# A nanobody against a DUF6514 family protein

The surface covered by this nanobody spans several strands, an adjoining loop and nearby helices of its target, a DUF6514 family protein from Eubacteriales. Hydrophobic side chains lie there among charged groups and exposed backbone. All structures and outcomes described here are computed predictions, and none comes from an assay.

Target sequence, possibly one domain of the protein: MQYLYRPNECQMTFQEAGARQVYGIDCYRRDRKDAPPVAQYRDVSIDRGEMDRLADRCNRGQLDPLQLEDVILDAIL

Starting nanobody: QVQLQESGGGSVQPGGSLTLSCAASGYTIRFYPVGWFRQAPGKENEGVAAIFTLRDNTTYADSVKGRFTISRDNAKDTVYLRMNSLKPEDTAIYYCASDGGGPSDTIEFDYWGQGTQVTVSS

Predicted starting complex, target first:
Amino acid sequence: MQYLYRPNECQMTFQEAGARQVYGIDCYRRDRKDAPPVAQYRDVSIDRGEMDRLADRCNRGQLDPLQLEDVILDAIL
Amino acid sequence: QVQLQESGGGSVQPGGSLTLSCAASGYTIRFYPVGWFRQAPGKENEGVAAIFTLRDNTTYADSVKGRFTISRDNAKDTVYLRMNSLKPEDTAIYYCASDGGGPSDTIEFDYWGQGTQVTVSS
Repeated sequence: MQYLYRPNECQMTFQEAGARQVYGIDCYRRDRKDAPPVAQYRDVSIDRGEMDRLADRCNRGQLDPLQLEDVILDAIL
Repeated sequence: QVQLQESGGGSVQPGGSLTLSCAASGYTIRFYPVGWFRQAPGKENEGVAAIFTLRDNTTYADSVKGRFTISRDNAKDTVYLRMNSLKPEDTAIYYCASDGGGPSDTIEFDYWGQGTQVTVSS
């Protein structure tokens, strides 16, 4: 228990195509809740629910953020 | 530092085809949106196509839908723009651009290549 994973949400705007919401995942240190995330991936999926479930899995598994990229790739690809 | 380099531009007759490439270095492009933009003489910069997310979602300007296809090869960190049925109005300098990252909740295309010229003339 050293880390907290939360989904993030960003807007991508591409001229006449308009705005798109994209979702990703942040990792925070639990003892530094107000500090910037120690790992962040912003452009992962257009499916919020997928990122919610991934964050929950990372929290239950007490994932080390050094492994976050591999976990994202395994979950999405 | 992200660096983007376009190639594949040239001259072609109307109805012809070209494929542009955008080679990236300094980043793994699979985690960042990449877009193609163009600027014709005397006109403002125009978004053409973008590819984003790990599932390669795409979007296109109405003026190129059905004629242009964006794709990427993440193993080579390269994005492509395949252009078919080219018209004189497609004549422009084409740029690829990517999100530079940052703490913002907005993804912006901050890093730009130097451009490649596409000329479609009868």

Residues are numbered sequentially along each chain, not by an antibody scheme. Each step changes the nanobody and is compared with the working design, the best one so far.

## 1. Position 105

The first change is D to E at position 105, in CDR3, where the binder's main chain hydrogen-bonds to that of target Q11. It likely makes the binder neither tighter nor looser, and is not kept. E105 forms the same bond, which does not depend on side-chain length.

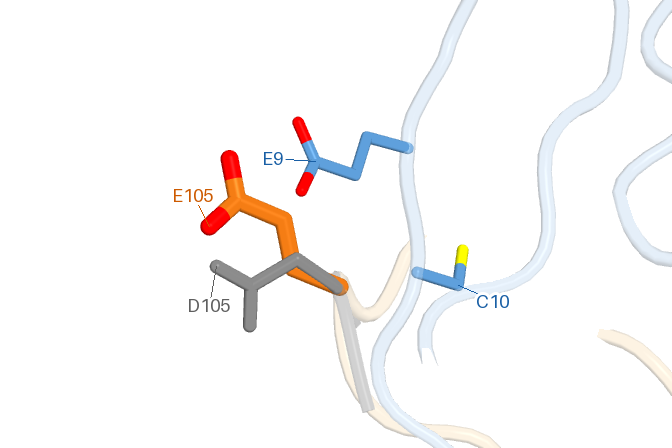
D to E at position 105 near target E9 and C10, with the old side chain gray, the new one orange and the target's residues blue. In every panel, a dashed line is a polar contact in that particular model; the text counts only contacts that most of the models share.

## 2. Position 54

In CDR2, L54 shares a backbone hydrogen bond with target V44 and rests against V44, L73 and I76. When L to Y at position 54 is introduced, predicted binding declines sharply. Y54 lies against target V44, S45 and I46, having lost both the backbone bond and the helix contacts. The ring probably fits poorly between loop and helix, and L54 stays.

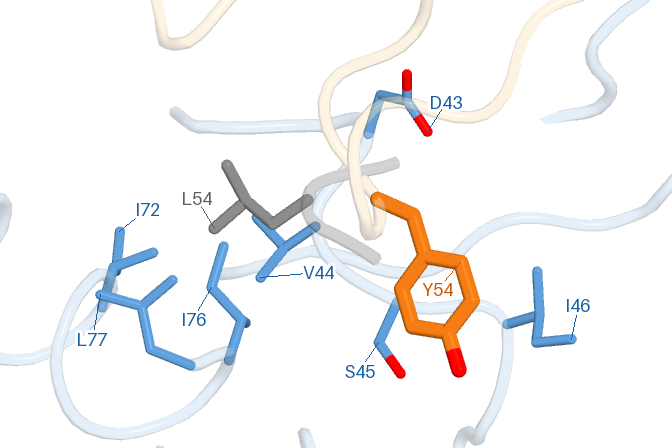
L to Y at position 54, with target D43 to I46, I72, I76 and L77.

## 3. Position 105

D to S at position 105 shortens and neutralizes the residue whose backbone pairs with target Q11. In this variant the modelled interaction is preserved, and the working design is unchanged. S105 keeps the pairing, suggesting that the aspartate's charge contributes little.

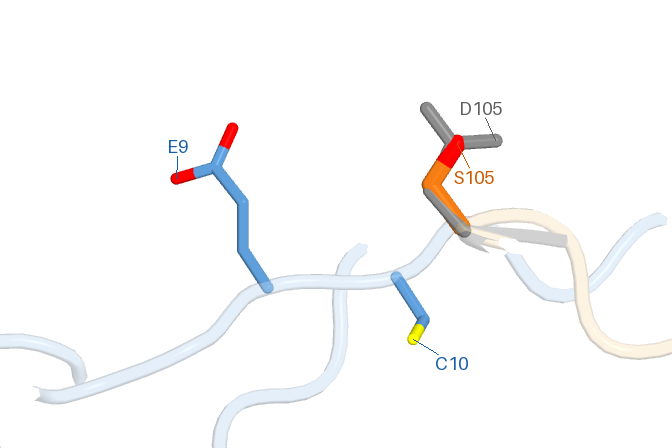
D to S at position 105, beside target E9 and C10.

## 4. Position 31

F31, in CDR1, nestles against target Y41, E69 and L73. With F to L at position 31 in place, the binder is predicted to underperform the working design badly. No reliable bound arrangement emerges. Leucine is also hydrophobic, but presumably cannot replace the broad ring against target Y41 and the helix. F31 is retained.

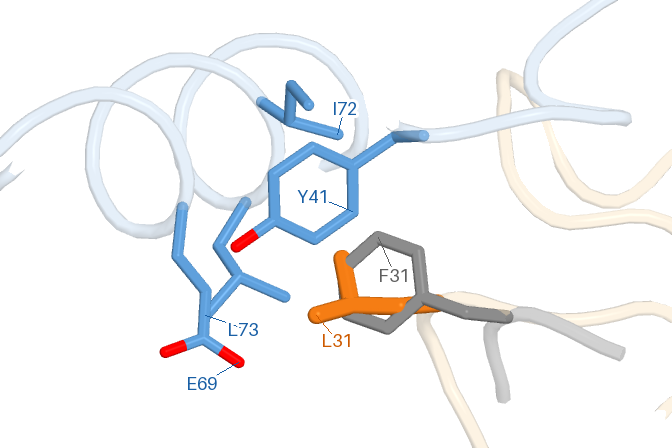
F to L at position 31, with target Y41, E69, I72 and L73.

## 5. Positions 50, 52 and 109

This step combines A to V at position 50, F to L at position 52 and F to W at position 109. Binder A50 touches target F14, F52 covers M12, R20 and V22, and F109 meets M12 and F14. As modelled, the combination appears to impair binding severely and is dropped. The complex cannot be placed with confidence. Reshaping three residues over one hydrophobic patch may spoil the fit, but none can be blamed individually.

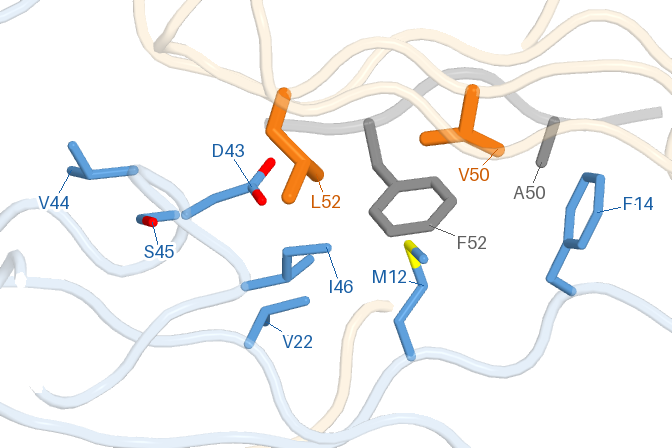
F to L at position 52 and A to V at position 50, with target M12, F14, V22 and D43 to I46.

## 6. Position 52

F to Y at position 52 adds a hydroxyl to the ring lying on target M12, R20 and V22. This likely makes the nanobody a tighter binder, and Y52 enters the working design. It keeps all three contacts and also reaches target I46. No new hydrogen bond is seen, so the benefit may come from fuller packing between strands and loop.

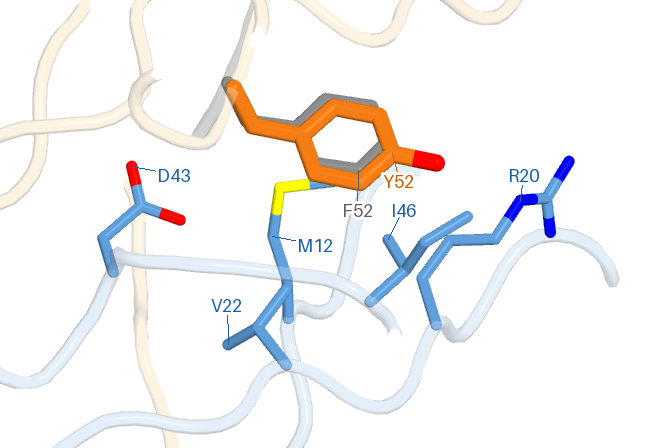
F to Y at position 52, with target M12, R20, V22, D43 and I46.

## 7. Position 105

D105 still meets the target through its backbone bond with Q11. When D to Q at position 105 is introduced, predicted binding holds steady, and D105 remains. Like glutamate and serine, glutamine preserves the bond and finds no additional partner.

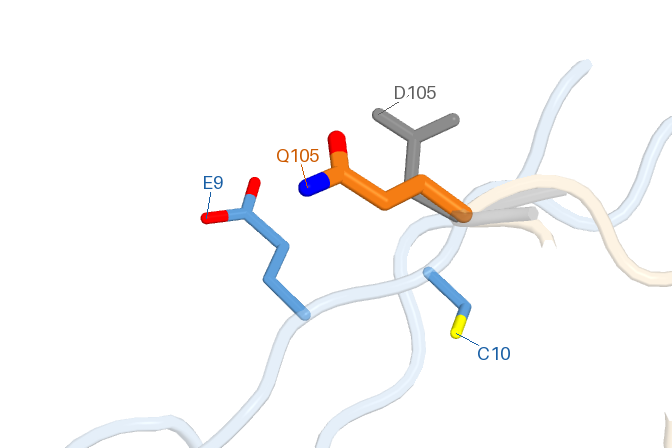
D to Q at position 105, near target E9 and C10.

## 8. Positions 52, 53 and 55

The changes are Y to F at position 52, T to N at position 53 and R to N at position 55. Y52 spans target M12, R20, V22 and I46, while T53 bonds through its backbone to target D43 and touches V44 and S45. R55 forms a salt bridge with target E50, and both packs against I76 and hydrogen-bonds to its backbone.

In this variant the computed interaction is greatly weakened, so it is discarded. F52 retains only target M12 and R20, N53 contacts only D43, and N55 merely grazes I46. Undoing step 6 and losing the salt bridge probably both contribute.

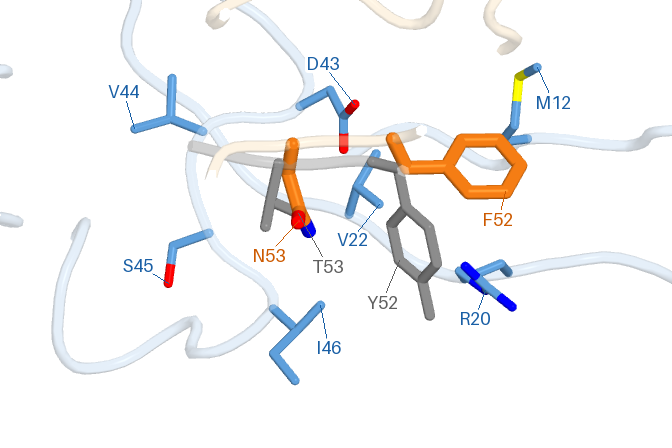
T to N at position 53 and Y to F at position 52, with target M12, R20, V22 and D43 to I46.

## 9. Positions 53 and 54

T to S at position 53 accompanies L to W at position 54. T53 lies along target D43 to S45, and L54 links target V44 to L73 and I76. With both in place, the binder is predicted to fall far below the working design, which stands.

S53 contacts only target D43. W54 reaches Y41, V44, I72 and L73 but gives up I76 and the backbone bond to V44. Tyrosine lost these too, suggesting that large rings displace this loop, although the serine may share responsibility.

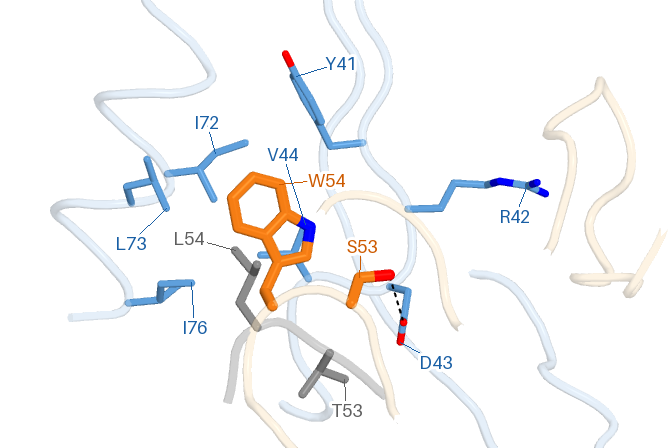
L to W at position 54 and T to S at position 53, with target Y41 to V44, I72, L73 and I76.

## 10. Positions 55, 105 and 106

Here R to S at position 55 joins D to N at position 105 and T to D at position 106. R55 holds target E50 and I76, D105 pairs with Q11, and T106 only brushes Q11 and R42. The modelled set appears to impair binding heavily and is rejected. No dependable binding geometry is found. Since position 105 has accepted similar residues, suspicion falls on the missing arginine or the new charge at 106.

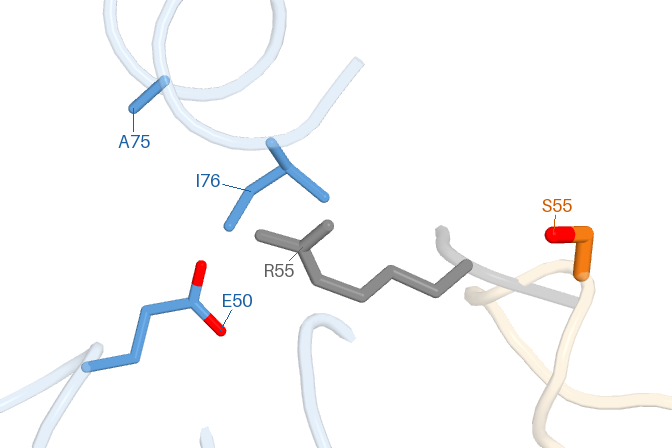
R to S at position 55, laid onto the earlier design's pose, with target E50, A75 and I76.

## 11. Positions 55 and 57

R to D at position 55 reverses the charge facing target E50 and I76, while N to S at position 57 shortens a residue resting on target I46. Together they likely make a looser binder, and neither is kept. The salt bridge disappears, D55 scarcely reaches target I76, and S57 scarcely reaches I46. An acid should be a poor partner for target E50, though reduced packing may also matter.

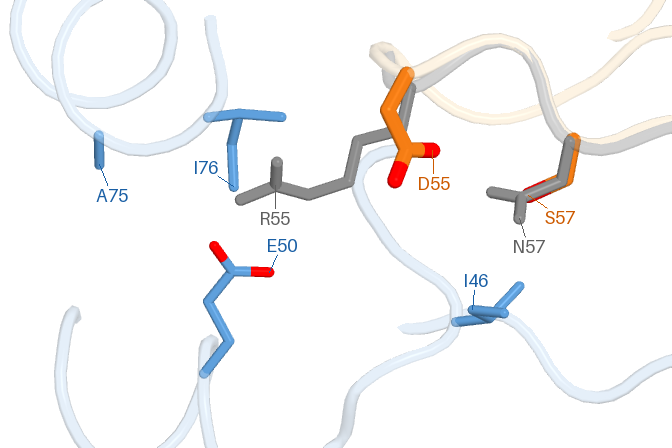
R to D at position 55 and N to S at position 57, with target I46, E50, A75 and I76.

## 12. Positions 59 and 105

This step pairs T to P at position 59 with D to Y at position 105. T59 touches target F14 and hydrogen-bonds to R20, and D105 bonds to the backbone of Q11. When both are introduced, predicted binding drops steeply, and the pair is set aside. The model yields no trustworthy complex. Proline lacks threonine's hydroxyl and could distort the binder's strand, but this step cannot separate the two changes.

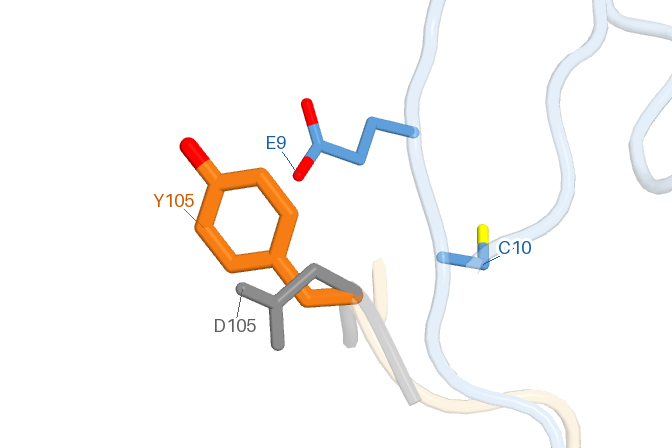
D to Y at position 105, next to target E9 and C10.

## 13. Positions 53 and 107

T to F at position 53 comes with I to H at position 107. T53 adjoins target D43 to S45, while I107 covers target C10 and M12 and pairs with the backbone of Q11. The predicted interaction is much weakened, so the working design stays. With the binding mode uncertain, crowding at 53 and a polar ring on the hydrophobic patch at 107 are both plausible causes.

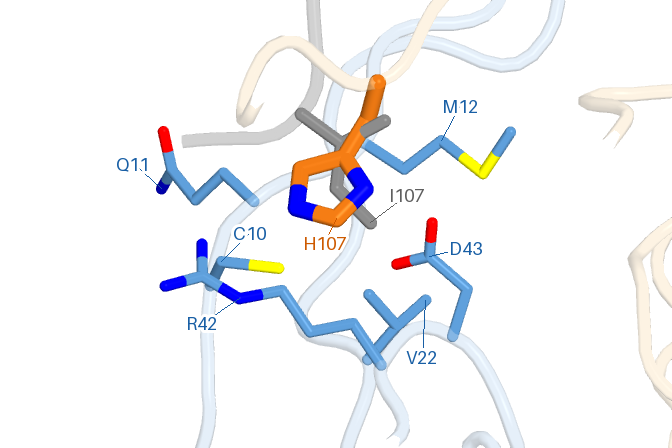
I to H at position 107, with target C10, Q11, M12, V22, R42 and D43.

## 14. Position 52

Y to M at position 52 puts a flexible chain where a ring touches target M12, R20, V22 and I46. With it in place, the binder is expected to underperform the working design by a wide margin, and Y52 stays. No convincing docked structure results. As with the variant containing leucine here, the flat aromatic face may be what is missing.

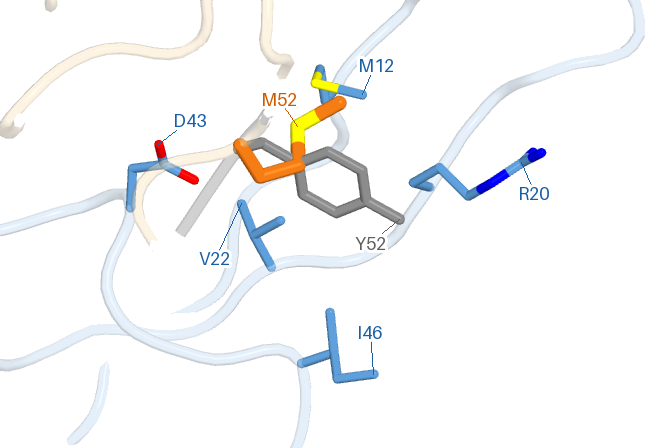
Y to M at position 52, laid onto the earlier design's pose, with target M12, R20, V22, D43 and I46.

## 15. Positions 33, 57 and 109

The changes are P to H at position 33, N to Y at position 57 and F to M at position 109. P33 touches target M12 and D43, N57 touches I46, and F109 touches M12 and F14. In the model, they appear to impair binding strongly and are not adopted.

H33 adds hydrogen bonds to target D43 and Y57 still meets I46, but M109 makes no lasting contact. Binder I107 also leaves target M12, and T59 loses its bond to R20. The new polar contacts apparently cannot offset these losses.

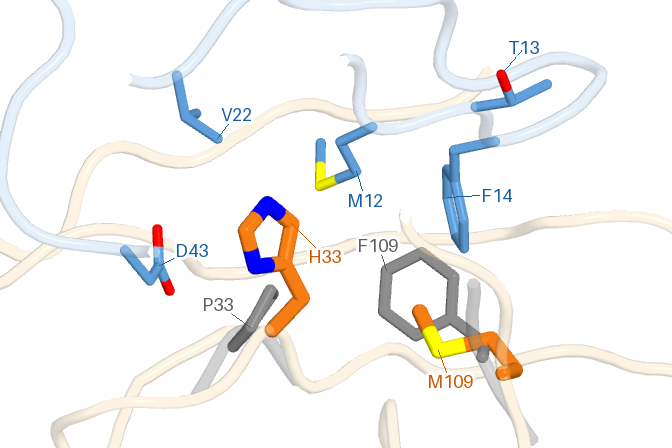
P to H at position 33 and F to M at position 109, with target M12, T13, F14, V22 and D43.

## 16. Positions 57 and 107

N to V at position 57 alters the residue on target I46, and I to L at position 107 alters the one on target C10, Q11 and M12. The pair likely makes a tighter binder, and both join the working design.

V57 offers target I46 a nonpolar neighbour. L107 keeps the earlier contacts, backbone bond included, and extends to target V22, R42 and D43, perhaps because leucine branches farther from the main chain. Either change, or both, could explain the gain.

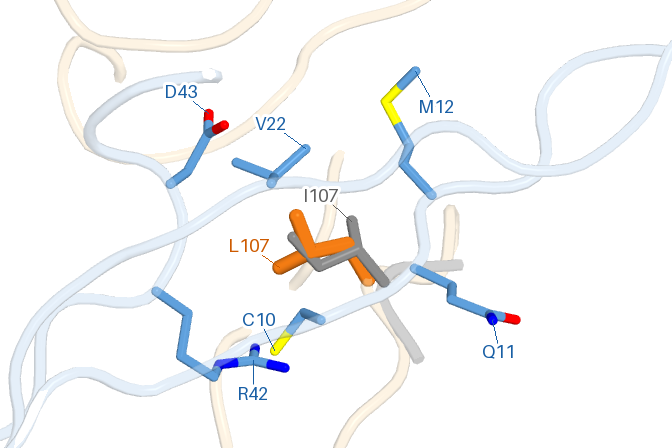
I to L at position 107, with target C10, Q11, M12, V22, R42 and D43.

## 17. Position 99

D99, in CDR3, forms a salt bridge with target R42. When D to Q at position 99 is introduced, predicted binding declines, so D99 is kept. Q99 finds no stable partner, and binder T106 loses a backbone hydrogen bond to target R42. The charge pair probably also positions that arginine for the rest of the loop.

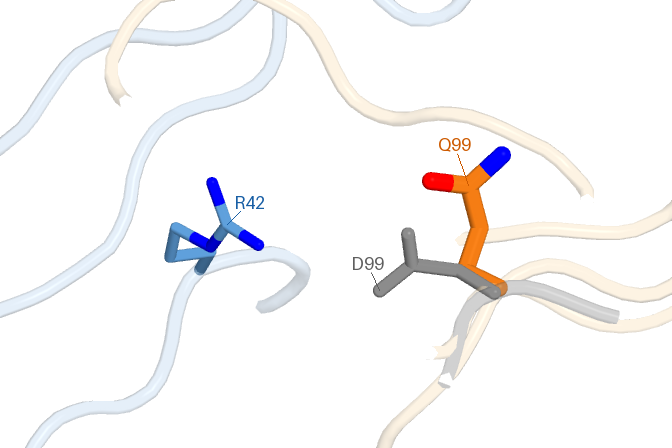
D to Q at position 99, with target R42.

## 18. Positions 50, 53 and 105

This step combines A to W at position 50, T to G at position 53 and D to Y at position 105. A50 touches target F14, T53 runs along D43 to S45, and D105 pairs with Q11. In this variant the computed interaction is strengthened, and all three changes are carried forward.

W50 covers target F14 and A17, and G53 keeps only the backbone bond to D43. Y105 retains the pairing with target Q11, lies against N8, C10 and D26, and hydrogen-bonds to D26 and Q40. Binder Y52 now touches target F14, while F37 leaves it and L107 leaves V22.

The two new rings plausibly enlarge the interface, though no change is isolated. The fit of Y105 here points to proline as the likelier problem in step 12.

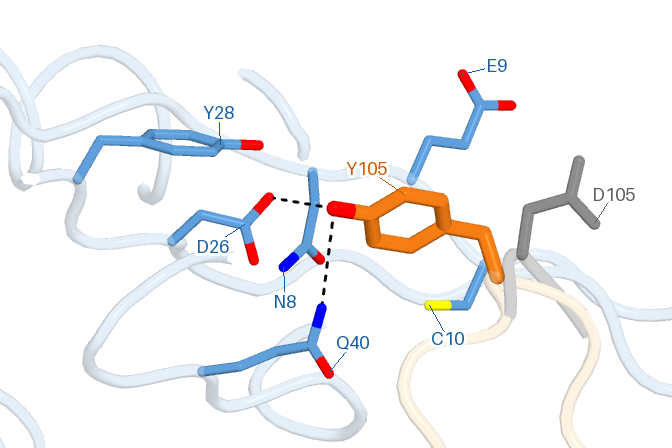
D to Y at position 105, with target N8, E9, C10, D26, Y28 and Q40.

## What this target wants from a binder

The best design overall carries W50, Y52, G53, V57, Y105 and L107. Its modelled interface is confident, and it is predicted to bind far better than the starting nanobody.

Final sequence: QVQLQESGGGSVQPGGSLTLSCAASGYTIRFYPVGWFRQAPGKENEGVAWIYGLRDVTTYADSVKGRFTISRDNAKDTVYLRMNSLKPEDTAIYYCASDGGGPSYTLEFDYWGQGTQVTVSS

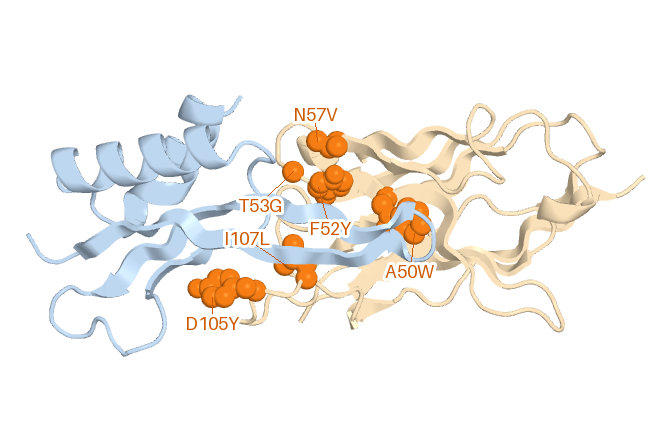
The whole final complex, with the target pale blue, the binder pale orange and the side chains that differ from the start as orange spheres.

The predictions favor aromatic rings at binder position 31, against target Y41 and L73, and at 52, preferably tyrosine, over target M12, R20, V22 and I46. Leucine suits position 54, where it packs on the helix while its backbone pairs with target V44. D99 complements target R42, and R55 appears to do the same for E50, although it was never changed alone.

Support for the other positions comes from combined changes. These favor W50 and F109 over target F14, V57 on I46, L107 on C10 and M12, and a small residue at 53. Position 105 keeps its backbone bond to target Q11 with several polar side chains, and tyrosine there also reaches D26 and Q40.

The predictions argue against aliphatic replacements at 31 and 52, large rings at 54, removing the charge at 55 or 99 and, less certainly, proline at 59. Added bulk is favored only where it extends the packing and leaves the backbone pairing with the target intact.